Designing a minibinder against a Sphingobium cellulose synthase

The target was a Sphingobium protein annotated as cellulose synthase (UDP-forming), or possibly one domain of it.

Target sequence: MLFVKSFPVAEGQDMALLGHDREAIARFASLLLTEIAATATDEQMSGFFLSIGKRLAASYPTGNVRELERLTQHANLVWQAFNWGHVRFDMDDEGIDIFHEDLPRSLEGDAQGLWSRAAPLILKGAYDAWFRQVGGGGRLSTSIQRREAGRVELRHGI

Starting binder, 85 residues: QKKQKIYPLTYRRVIKEYVKENGLSEEYFQAMLKRLQKADDIVDELEGSDDPETRAIIDAFQNGAGDLDFKQLIAIMDKIEKLAQ

The two are predicted to dock like this:
């Protein structure tokens, strides 16, 4: 006999269940980060996080975007969906400054603080890949200039 | 706000490297930047064209920034300038 139950969820219980799901996912991600840190060299870890960023940008491609304002809009829709803050760009004659703010400062269950290392590298990979999509090509690269809790400054250029 | 396109940044790098390698003047560099800007303006005006040859030239300019050297950049700008005639 197949037994099927329907469990009604009150409105307040819906909010509590959402909080538990987010915490559980964050704790799983923290276990994954910990395992990677325990088994990989620093170079392998950095490459892994860069690859996550590149895959993120491939999952949310810019299409036919060629303008910085349109790229800003695209990127901020993605970050809003991830709840990873927002970005602004400032272009000069030689490159583009990237100011990413309101990143999560920590990840639930991440006792070692590995998120603070992972997030800037994921962003580096994502922005580098998006700039290549919009016509930057291989002559320019993306580098991390400054990292603080919840903030990353990068530059796409030389 | 004027449209800030990303690919001209790569072309500015190509021009700057060529000028440095060949000992060319600042005046030459600025002339090439003006030429690049004019080519970009022409592309903006023709971006809606359905003509396949025009589309191919525009695509080569906008998508080729990472791959072109200076002489190839000059060749593509020549083609763009002819489209405006």
């Amino acid at each position: 006999m197949l037994f099927v139950k329907s469990f009604p969820v009150a409105e307040g219980q819906d909010m509590a269940l959402l909080g538990h799901d987010r915490e559980a996912i964050a704790r799983f991600a923290s276990l994954l980060l910990t395992e990677i840190a325990a088994t990989a060299t620093d170079e392998q870890m950095s490459g892994f996080f860069l690859s996550i960023g590149k895959r993120l940008a491939a999952s949310y491609p810019t299409g036919n975007v060629r303008e910085l304002e349109r790229l800003t809009q695209h990127a901020n829709l993605v970050w809003q969906a991830f709840n990873w803050g927002h970005v602004r760009f400032d272009m000069d004659d030689e490159g583009i400054d990237i100011f990413h703010e309101d990143l999560p400062r920590s990840l639930e269950g991440d006792a070692q603080g590995l998120w603070s290392r992972a997030a800037p590298l994921i962003l580096k990979g994502a922005y580098d890949a998006w700039f290549r999509q919009v016509g930057g090509g291989g002559r320019l690269s993306t580098s991390i200039q400054r990292r603080e809790a919840g903030r990353v400054e990068l530059r796409h250029g030389i | 706000q004027k449209k800030q396109k990303i690919y001209p940044l790569t072309y500015r790098r190509v021009i700057k490297e060529y000028v440095k390698e060949n000992g060319l003047s600042e005046e030459y560099f600025q002339a090439m930047l003006k030429r690049l800007q004019k080519a970009d303006d022409i592309v903006d005006e023709l971006e809606g064209s359905d003509d396949p040859e025009t589309r191919a030239i525009i695509d080569a300019f906008q998508n080729g920034a990472g791959d072109l050297d200076f002489k190839q950049l000059i060749a593509i700008m020549d083609k763009i300038e002819k489209l405006a005639q």

The target's site combined a hydrophobic patch (Leu68, Met91, Ile96, Phe131, Val134) with loops bearing Arg66 and Glu67, Asp93 and Glu94, and a run of glycines before Arg139. The binder met it mainly through its N-terminal loop and first helix. All structures and outcomes here were computed, not measured. Each step mutated the best binder so far, called the working design. Below, residues belong to the binder unless marked as the target's.

Step 1 was Lys38Glu + Leu68Phe + Met77Leu. Only Leu68 had a steady contact, a backbone hydrogen bond to target Arg139. The predicted interface was about as good as before, and the starting design stayed. Phe68 kept the bond, presumably because it did not involve the side chain.

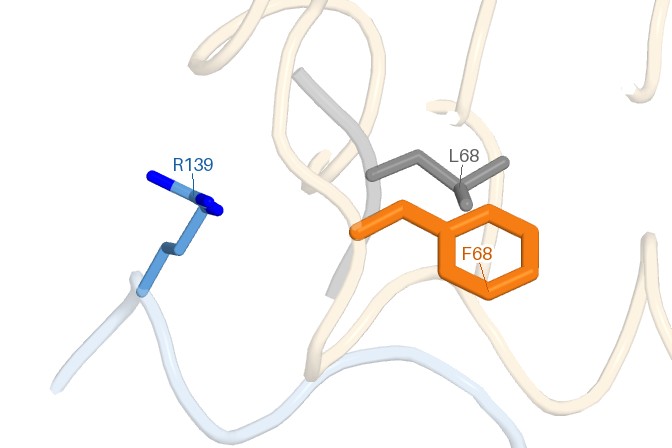
Leu68Phe near target Arg139, with the old side chain gray, the new one orange and the target's residues blue. These views use one predicted model apiece and draw its polar contacts as dashes; only those that persist from model to model count as bonds in the text.

Step 2 made Arg13His + Lys20Glu in the first helix. Arg13 had rested against target Ile158, while Lys20 had no steady partner. Predicted binding improved, and both mutations entered the working design. His13 reached target Leu140 as well as Ile158. Its compact ring may have suited these hydrophobic neighbours, though Glu20 could also have contributed.

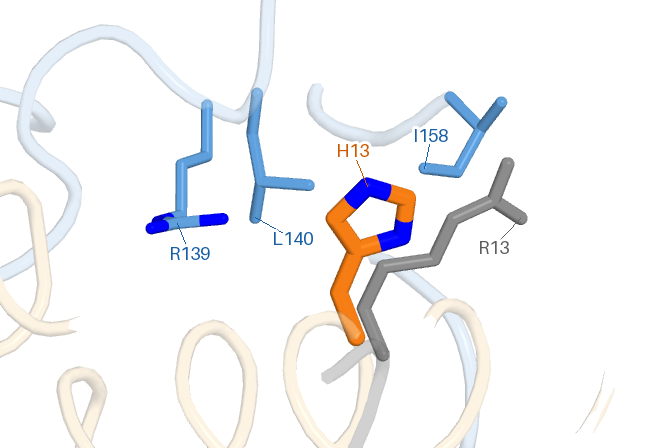
Arg13His with target Arg139, Leu140 and Ile158.

Step 3 was Ile6Val + Pro8Leu + Leu68Phe. Ile6 had sat on the hydrophobic patch and bonded to target Arg66 backbone to backbone, Pro8 had no steady contact, and Leu68 still bonded to target Arg139. The modelled interface became stronger, and all three were kept. Val6 retained target Ile96, Phe131 and Val134 but lost its other contacts, while Lys5 settled against target Arg66 and Glu67. A smaller side chain perhaps let the loop reseat.

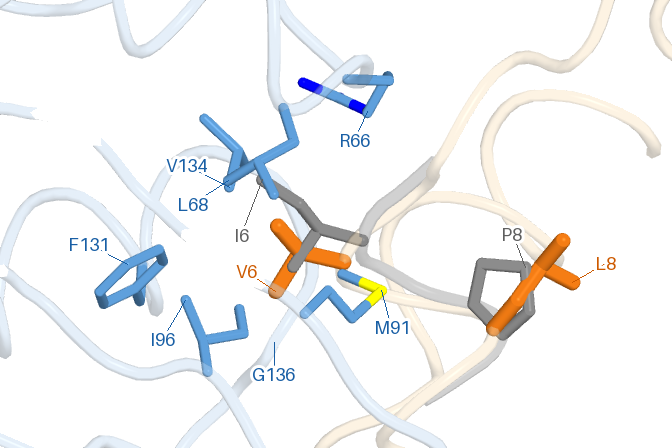
Ile6Val + Pro8Leu with target Arg66, Ile96, Phe131 and Val134.

Step 4 was Tyr7Asp + Val14Arg + Gln62Asp. Tyr7 had touched target Arg66 and Gly135, Val14 target Arg139, and Gln62, in the third helix, target Arg66. Computed binding was weaker than for the working design. Both aspartates formed salt bridges with target Arg66, but Asn63 lost its hydrogen bond there. Arg14 lost contact with target Arg139, possibly through charge repulsion.

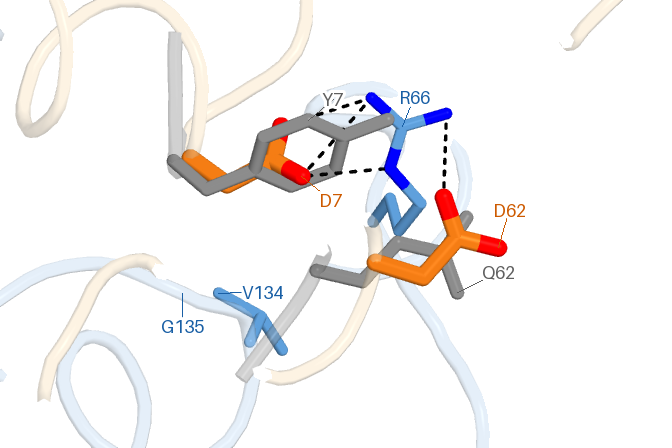
Tyr7Asp + Gln62Asp with target Arg66, Val134 and Gly135.

Step 5, Lys16Met + Gln62Lys + Phe68Met, changed a salt-bridge partner of target Glu94 and neighbours of target Arg66 and Arg139, respectively. The mutations weakened predicted binding and were dropped. Met68 kept the backbone bond, but the salt bridge vanished and Lys62 only grazed target Arg66. Poorer charge pairing was a plausible cause.

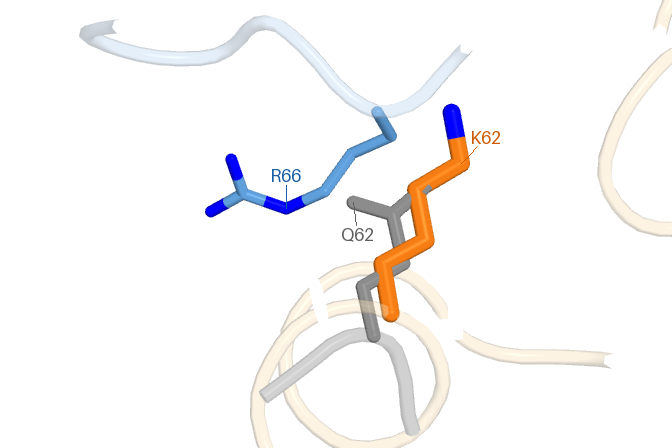
Gln62Lys with target Arg66.

Step 6 was Lys5Glu + Val6Ala. Lys5 had lain along target Arg66 and Glu67, and Val6 on the hydrophobic patch. This binder was expected to fall far short of the working design. Glu5 put a negative charge beside target Glu67, and alanine, which merely brushed the patch, was probably too small to cover it.

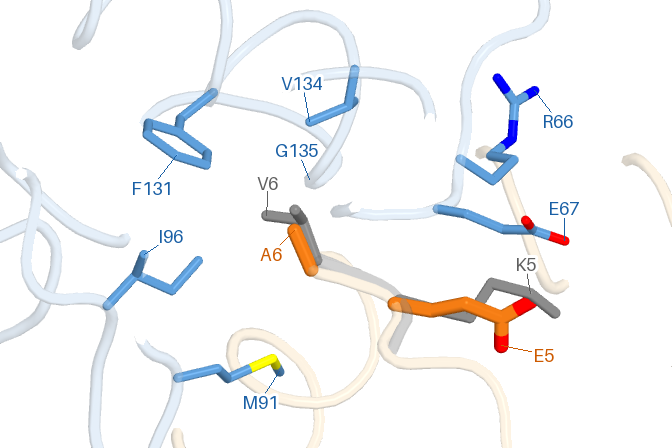
Lys5Glu + Val6Ala with target Glu67, Ile96, Phe131 and Val134.

Step 7 was Gln4Leu + Gln62Lys. Gln4 had touched target Met91 and bonded to the backbone of target Leu68, while Gln62 leaned on target Arg66. The predicted interface was worse than the working design's. Leu4 kept the bond and added packing, but Lys5 and Val6 lost contacts. Lys62 again hardly met target Arg66, suggesting repulsion.

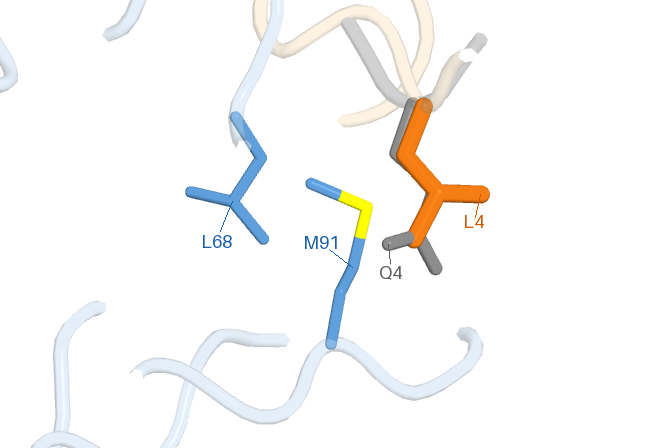
Gln4Leu with target Leu68 and Met91.

Step 8, Val6Trp + Lys16Gln, replaced the valine on the hydrophobic patch and the lysine paired with target Glu94. Predicted binding weakened sharply. No reliable bound arrangement emerged, so contacts could not explain why. Tryptophan may have been too bulky, and glutamine lacked the charge for a salt bridge.

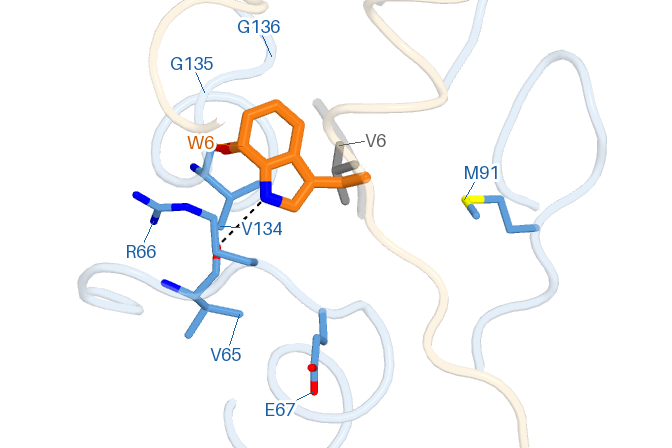
Val6Trp with target Arg66, Met91 and Val134.

Step 9 was Gln1Gly + Val14Gln. Gln1 had no lasting contact, and Val14 had rested on target Arg139. The computed interface became stronger, and both mutations joined the working design. Gln14 stayed against that arginine, Val6 gained target Gly136, and Phe68 lost its backbone bond. A neutral polar side chain may have suited the charged neighbour, but the contacts gave no clear explanation.

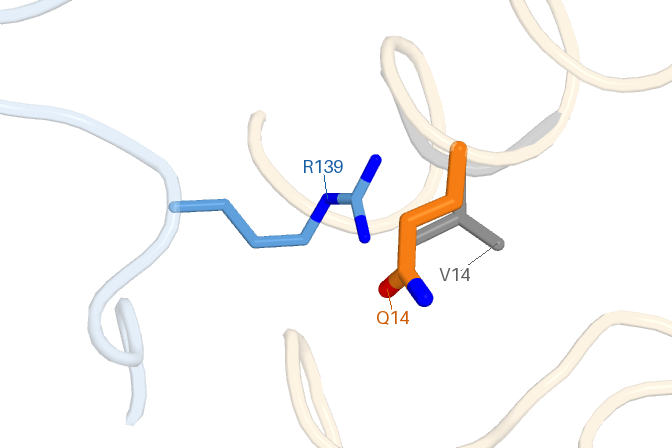
Val14Gln with target Arg139.

Step 10 made Lys3Asn + Lys5Thr in the N-terminal loop. Both lysines had touched target Glu67, Lys3 through a salt bridge. Modelled binding was far weaker than for the working design. Thr5 preserved its position's packing, but Asn3 had no steady partner. Removing positive charge beside the glutamate was the likely cost.

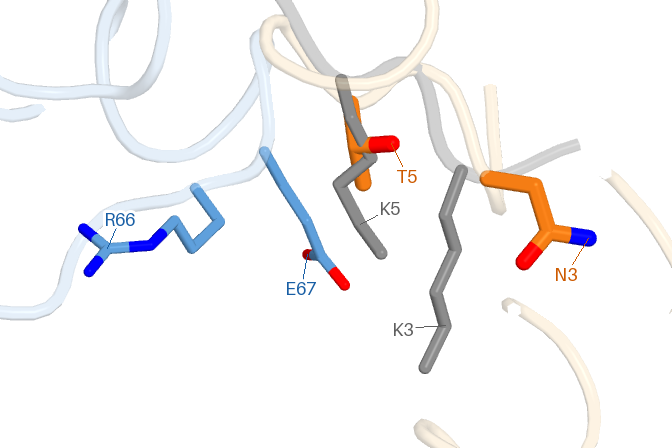
Lys3Asn + Lys5Thr with target Arg66 and Glu67.

Step 11 was Lys5Tyr + Gly66Ser. Lys5 had contacted target Arg66 and Glu67, and Gly66, in a loop, had skimmed target Arg139. The pair greatly weakened predicted binding. Tyr5 kept the same neighbours, but Lys3 lost its salt bridge, and Val6 and Thr10 lost interactions with target Gly136, which Ser66 now brushed. Either larger residue could have shifted the binder.

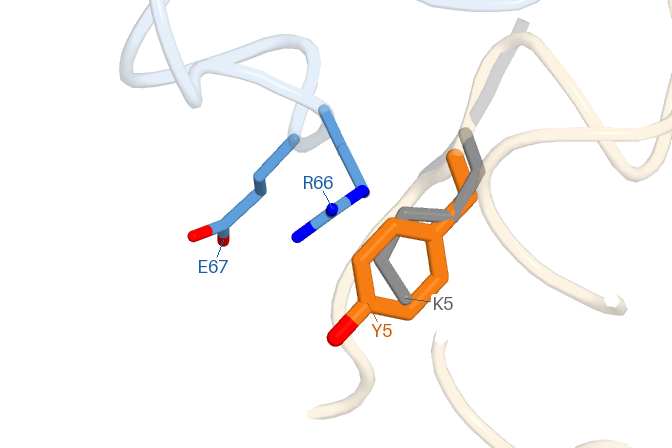
Lys5Tyr with target Arg66 and Glu67.

Step 12 was Tyr7Gln + Leu9Met. Tyr7 had lain against target Arg66 and Gly135, and Leu9 among target Glu94, Gly95, Ile96 and Leu140. The variant was expected to underperform the working design by a wide margin. Gln7 lost target Arg66, and Met9 traded target Ile96 for Met91. Flexible chains perhaps fitted less snugly than the ring and the branched leucine.

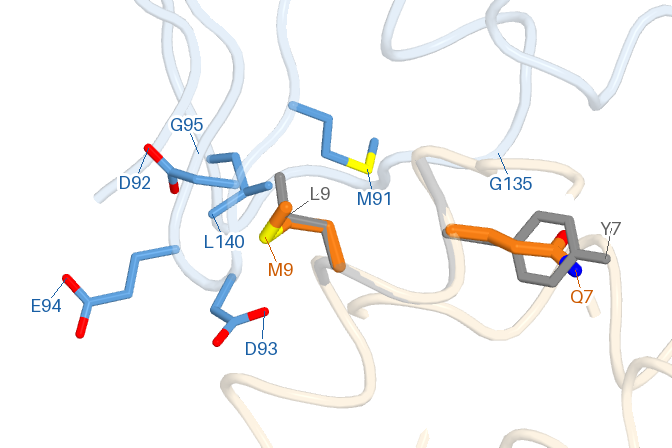
Tyr7Gln + Leu9Met with target Met91, Gly95, Gly135 and Leu140.

Step 13 was Gln4Leu + Leu9Gln + Glu17Gln. Gln4 had touched target Leu68 and Met91, Leu9 had nestled by target Ile96 and Leu140, and Glu17 had formed a salt bridge with target Arg139. The predicted interface became much weaker, and the binder could not be placed with confidence. Polarity at position 9 and the lost charge at 17 were both possible causes.

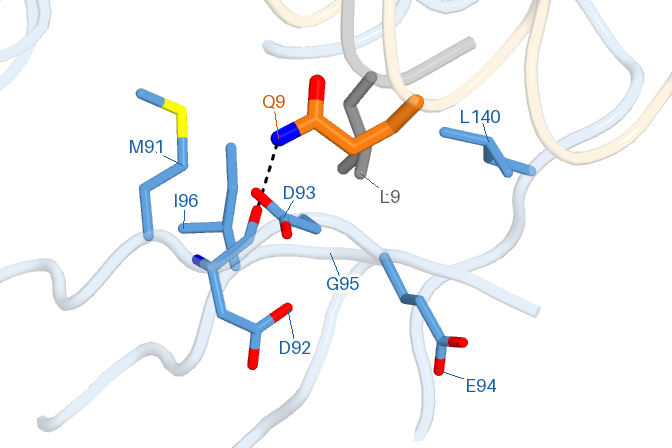
Leu9Gln with target Glu94, Gly95, Ile96 and Leu140.

Step 14 was Gln4Arg + Val6Leu + Arg12His. Gln4 and Val6 had shared the hydrophobic patch, and Arg12 had bonded to the backbone of target Asp93. Computed binding was far weaker than for the working design. Arg4 and His12 preserved their positions' contacts, whereas Leu6 exchanged target Ile96 and Gly136 for target Leu68 and Arg66. Lys5, Tyr7 and Thr10 lost packing, hinting that leucine's shape displaced the helix.

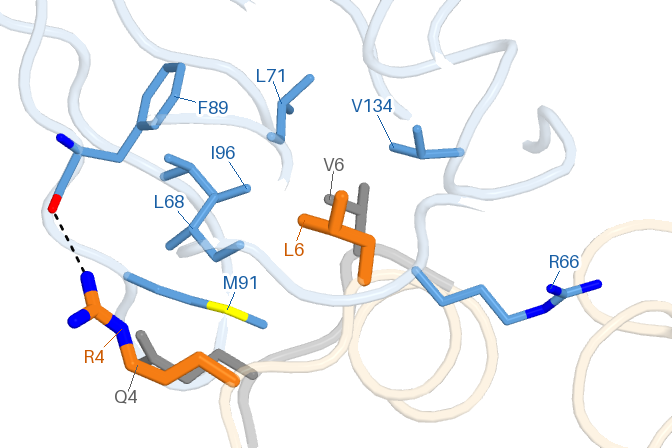
Gln4Arg + Val6Leu with target Arg66, Leu68, Met91 and Ile96.

Step 15 was Gln4Tyr + Tyr7Phe + Glu17Arg. The old residues' partners included target Met91, Arg66 and Arg139, respectively. Predicted binding fell steeply. Both new rings kept the earlier contacts, but Arg17 faced target Arg139 with a like charge, making the broken salt bridge the likeliest explanation.

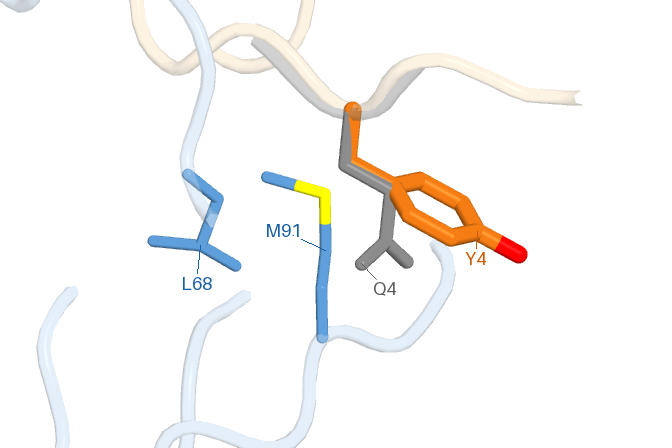
Gln4Tyr with target Leu68 and Met91.

Step 16 was Lys3Gln + Val6Glu + Leu9Glu. Lys3 had paired with target Glu67, and Val6 and Leu9 had both pressed on target Ile96. The modelled interface became far weaker, with no trustworthy placement of the binder. Burying carboxylates is costly, and the target's nearby acidic loop probably added repulsion.

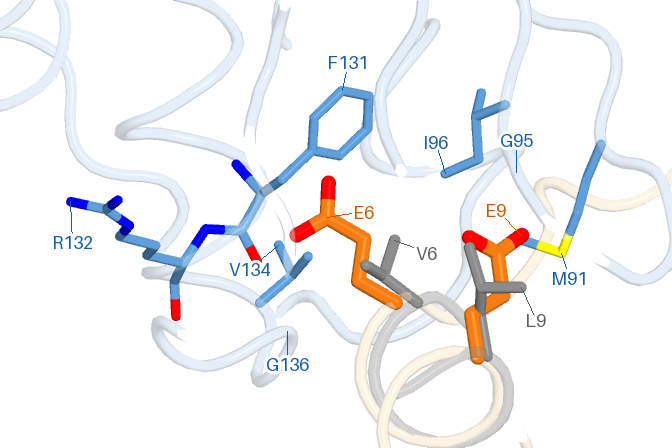
Val6Glu + Leu9Glu laid onto the working design's pose, with target Ile96, Phe131 and Val134.

Step 17 was Leu9Ile + Thr10Val + Arg12Leu. Leu9 had lain against target Glu94 and its neighbours, while Thr10 and Arg12 had bonded to the backbones of target Gly136 and Asp93. The mutations greatly reduced predicted binding. Ile9 swapped target Glu94 for Met91, and both hydrogen bonds disappeared. Nonpolar side chains could not replace those bonds, which likely contributed.

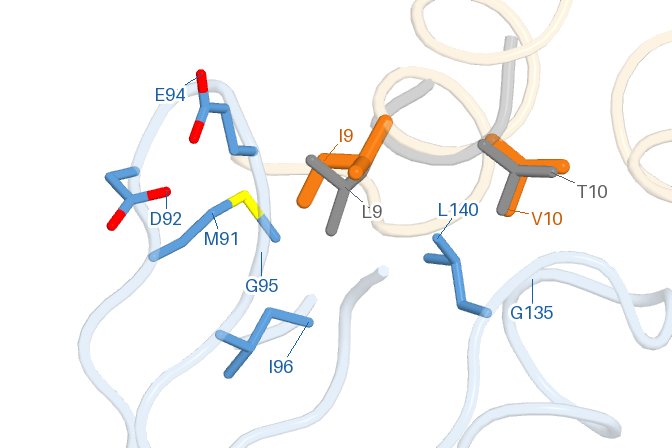
Leu9Ile + Thr10Val with target Met91, Gly95, Ile96 and Leu140.

Step 18 was Gln4Leu + Leu9Asn + Gln62Asp, at residues whose neighbours included target Met91, Ile96 and Arg66, respectively. This binder was expected to trail the working design badly, and its bound position remained uncertain. The same had happened with the other polar replacements of Leu9, suggesting a need for hydrophobic packing there.

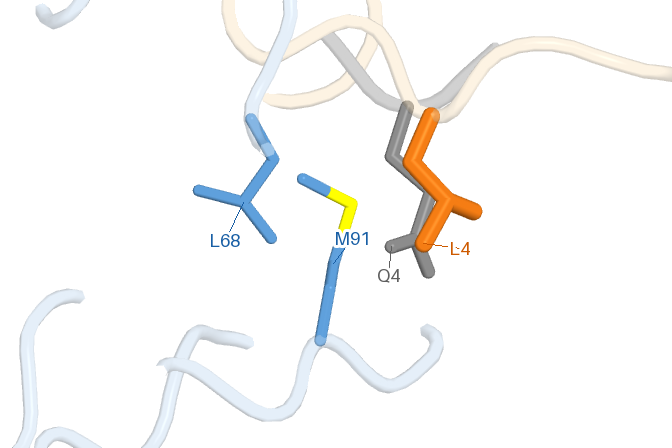
Gln4Leu with target Leu68 and Met91.

The best design was therefore that of step 9, carrying Gln1Gly + Ile6Val + Pro8Leu + Arg13His + Val14Gln + Lys20Glu + Leu68Phe. It was predicted to bind far better than the starting binder, with a confidently modelled interface.

Final sequence: GKKQKVYLLTYRHQIKEYVEENGLSEEYFQAMLKRLQKADDIVDELEGSDDPETRAIIDAFQNGAGDFDFKQLIAIMDKIEKLAQ

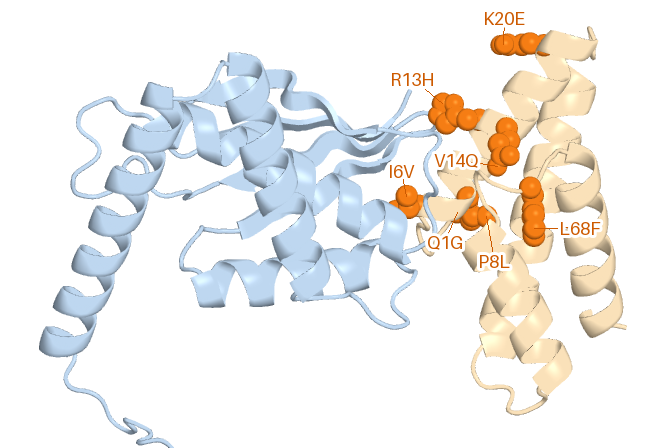
The final complex, with the target pale blue, the binder pale orange and side chains that differ from the start as orange spheres.

Because mutations always came in groups, the preferences of single positions remained inferences. The predictions favored two closely fitted hydrophobic residues: valine at 6, against target Ile96, Phe131 and Val134, and leucine at 9, against target Gly95, Ile96 and Leu140. Around them, they favored hydrogen bonds to the target's backbone, from the main chain of Gln4 and from Thr10, Arg12 and His13. At the rim they favored complementary charges, with Lys3 and Lys5 by target Glu67, Lys16 by target Glu94 and Glu17 by target Arg139. Neutral residues completed the preferred interface: Tyr7, Gln62 and Asn63 around target Arg66, and Gln14 on target Arg139.

The predictions disfavored variants that shrank, enlarged or charged Val6, reshaped Leu9 or made it polar, removed the rim's salt bridges, or set like charges together. Even new salt bridges to target Arg66 brought no predicted gain in a variant that gave up existing contacts.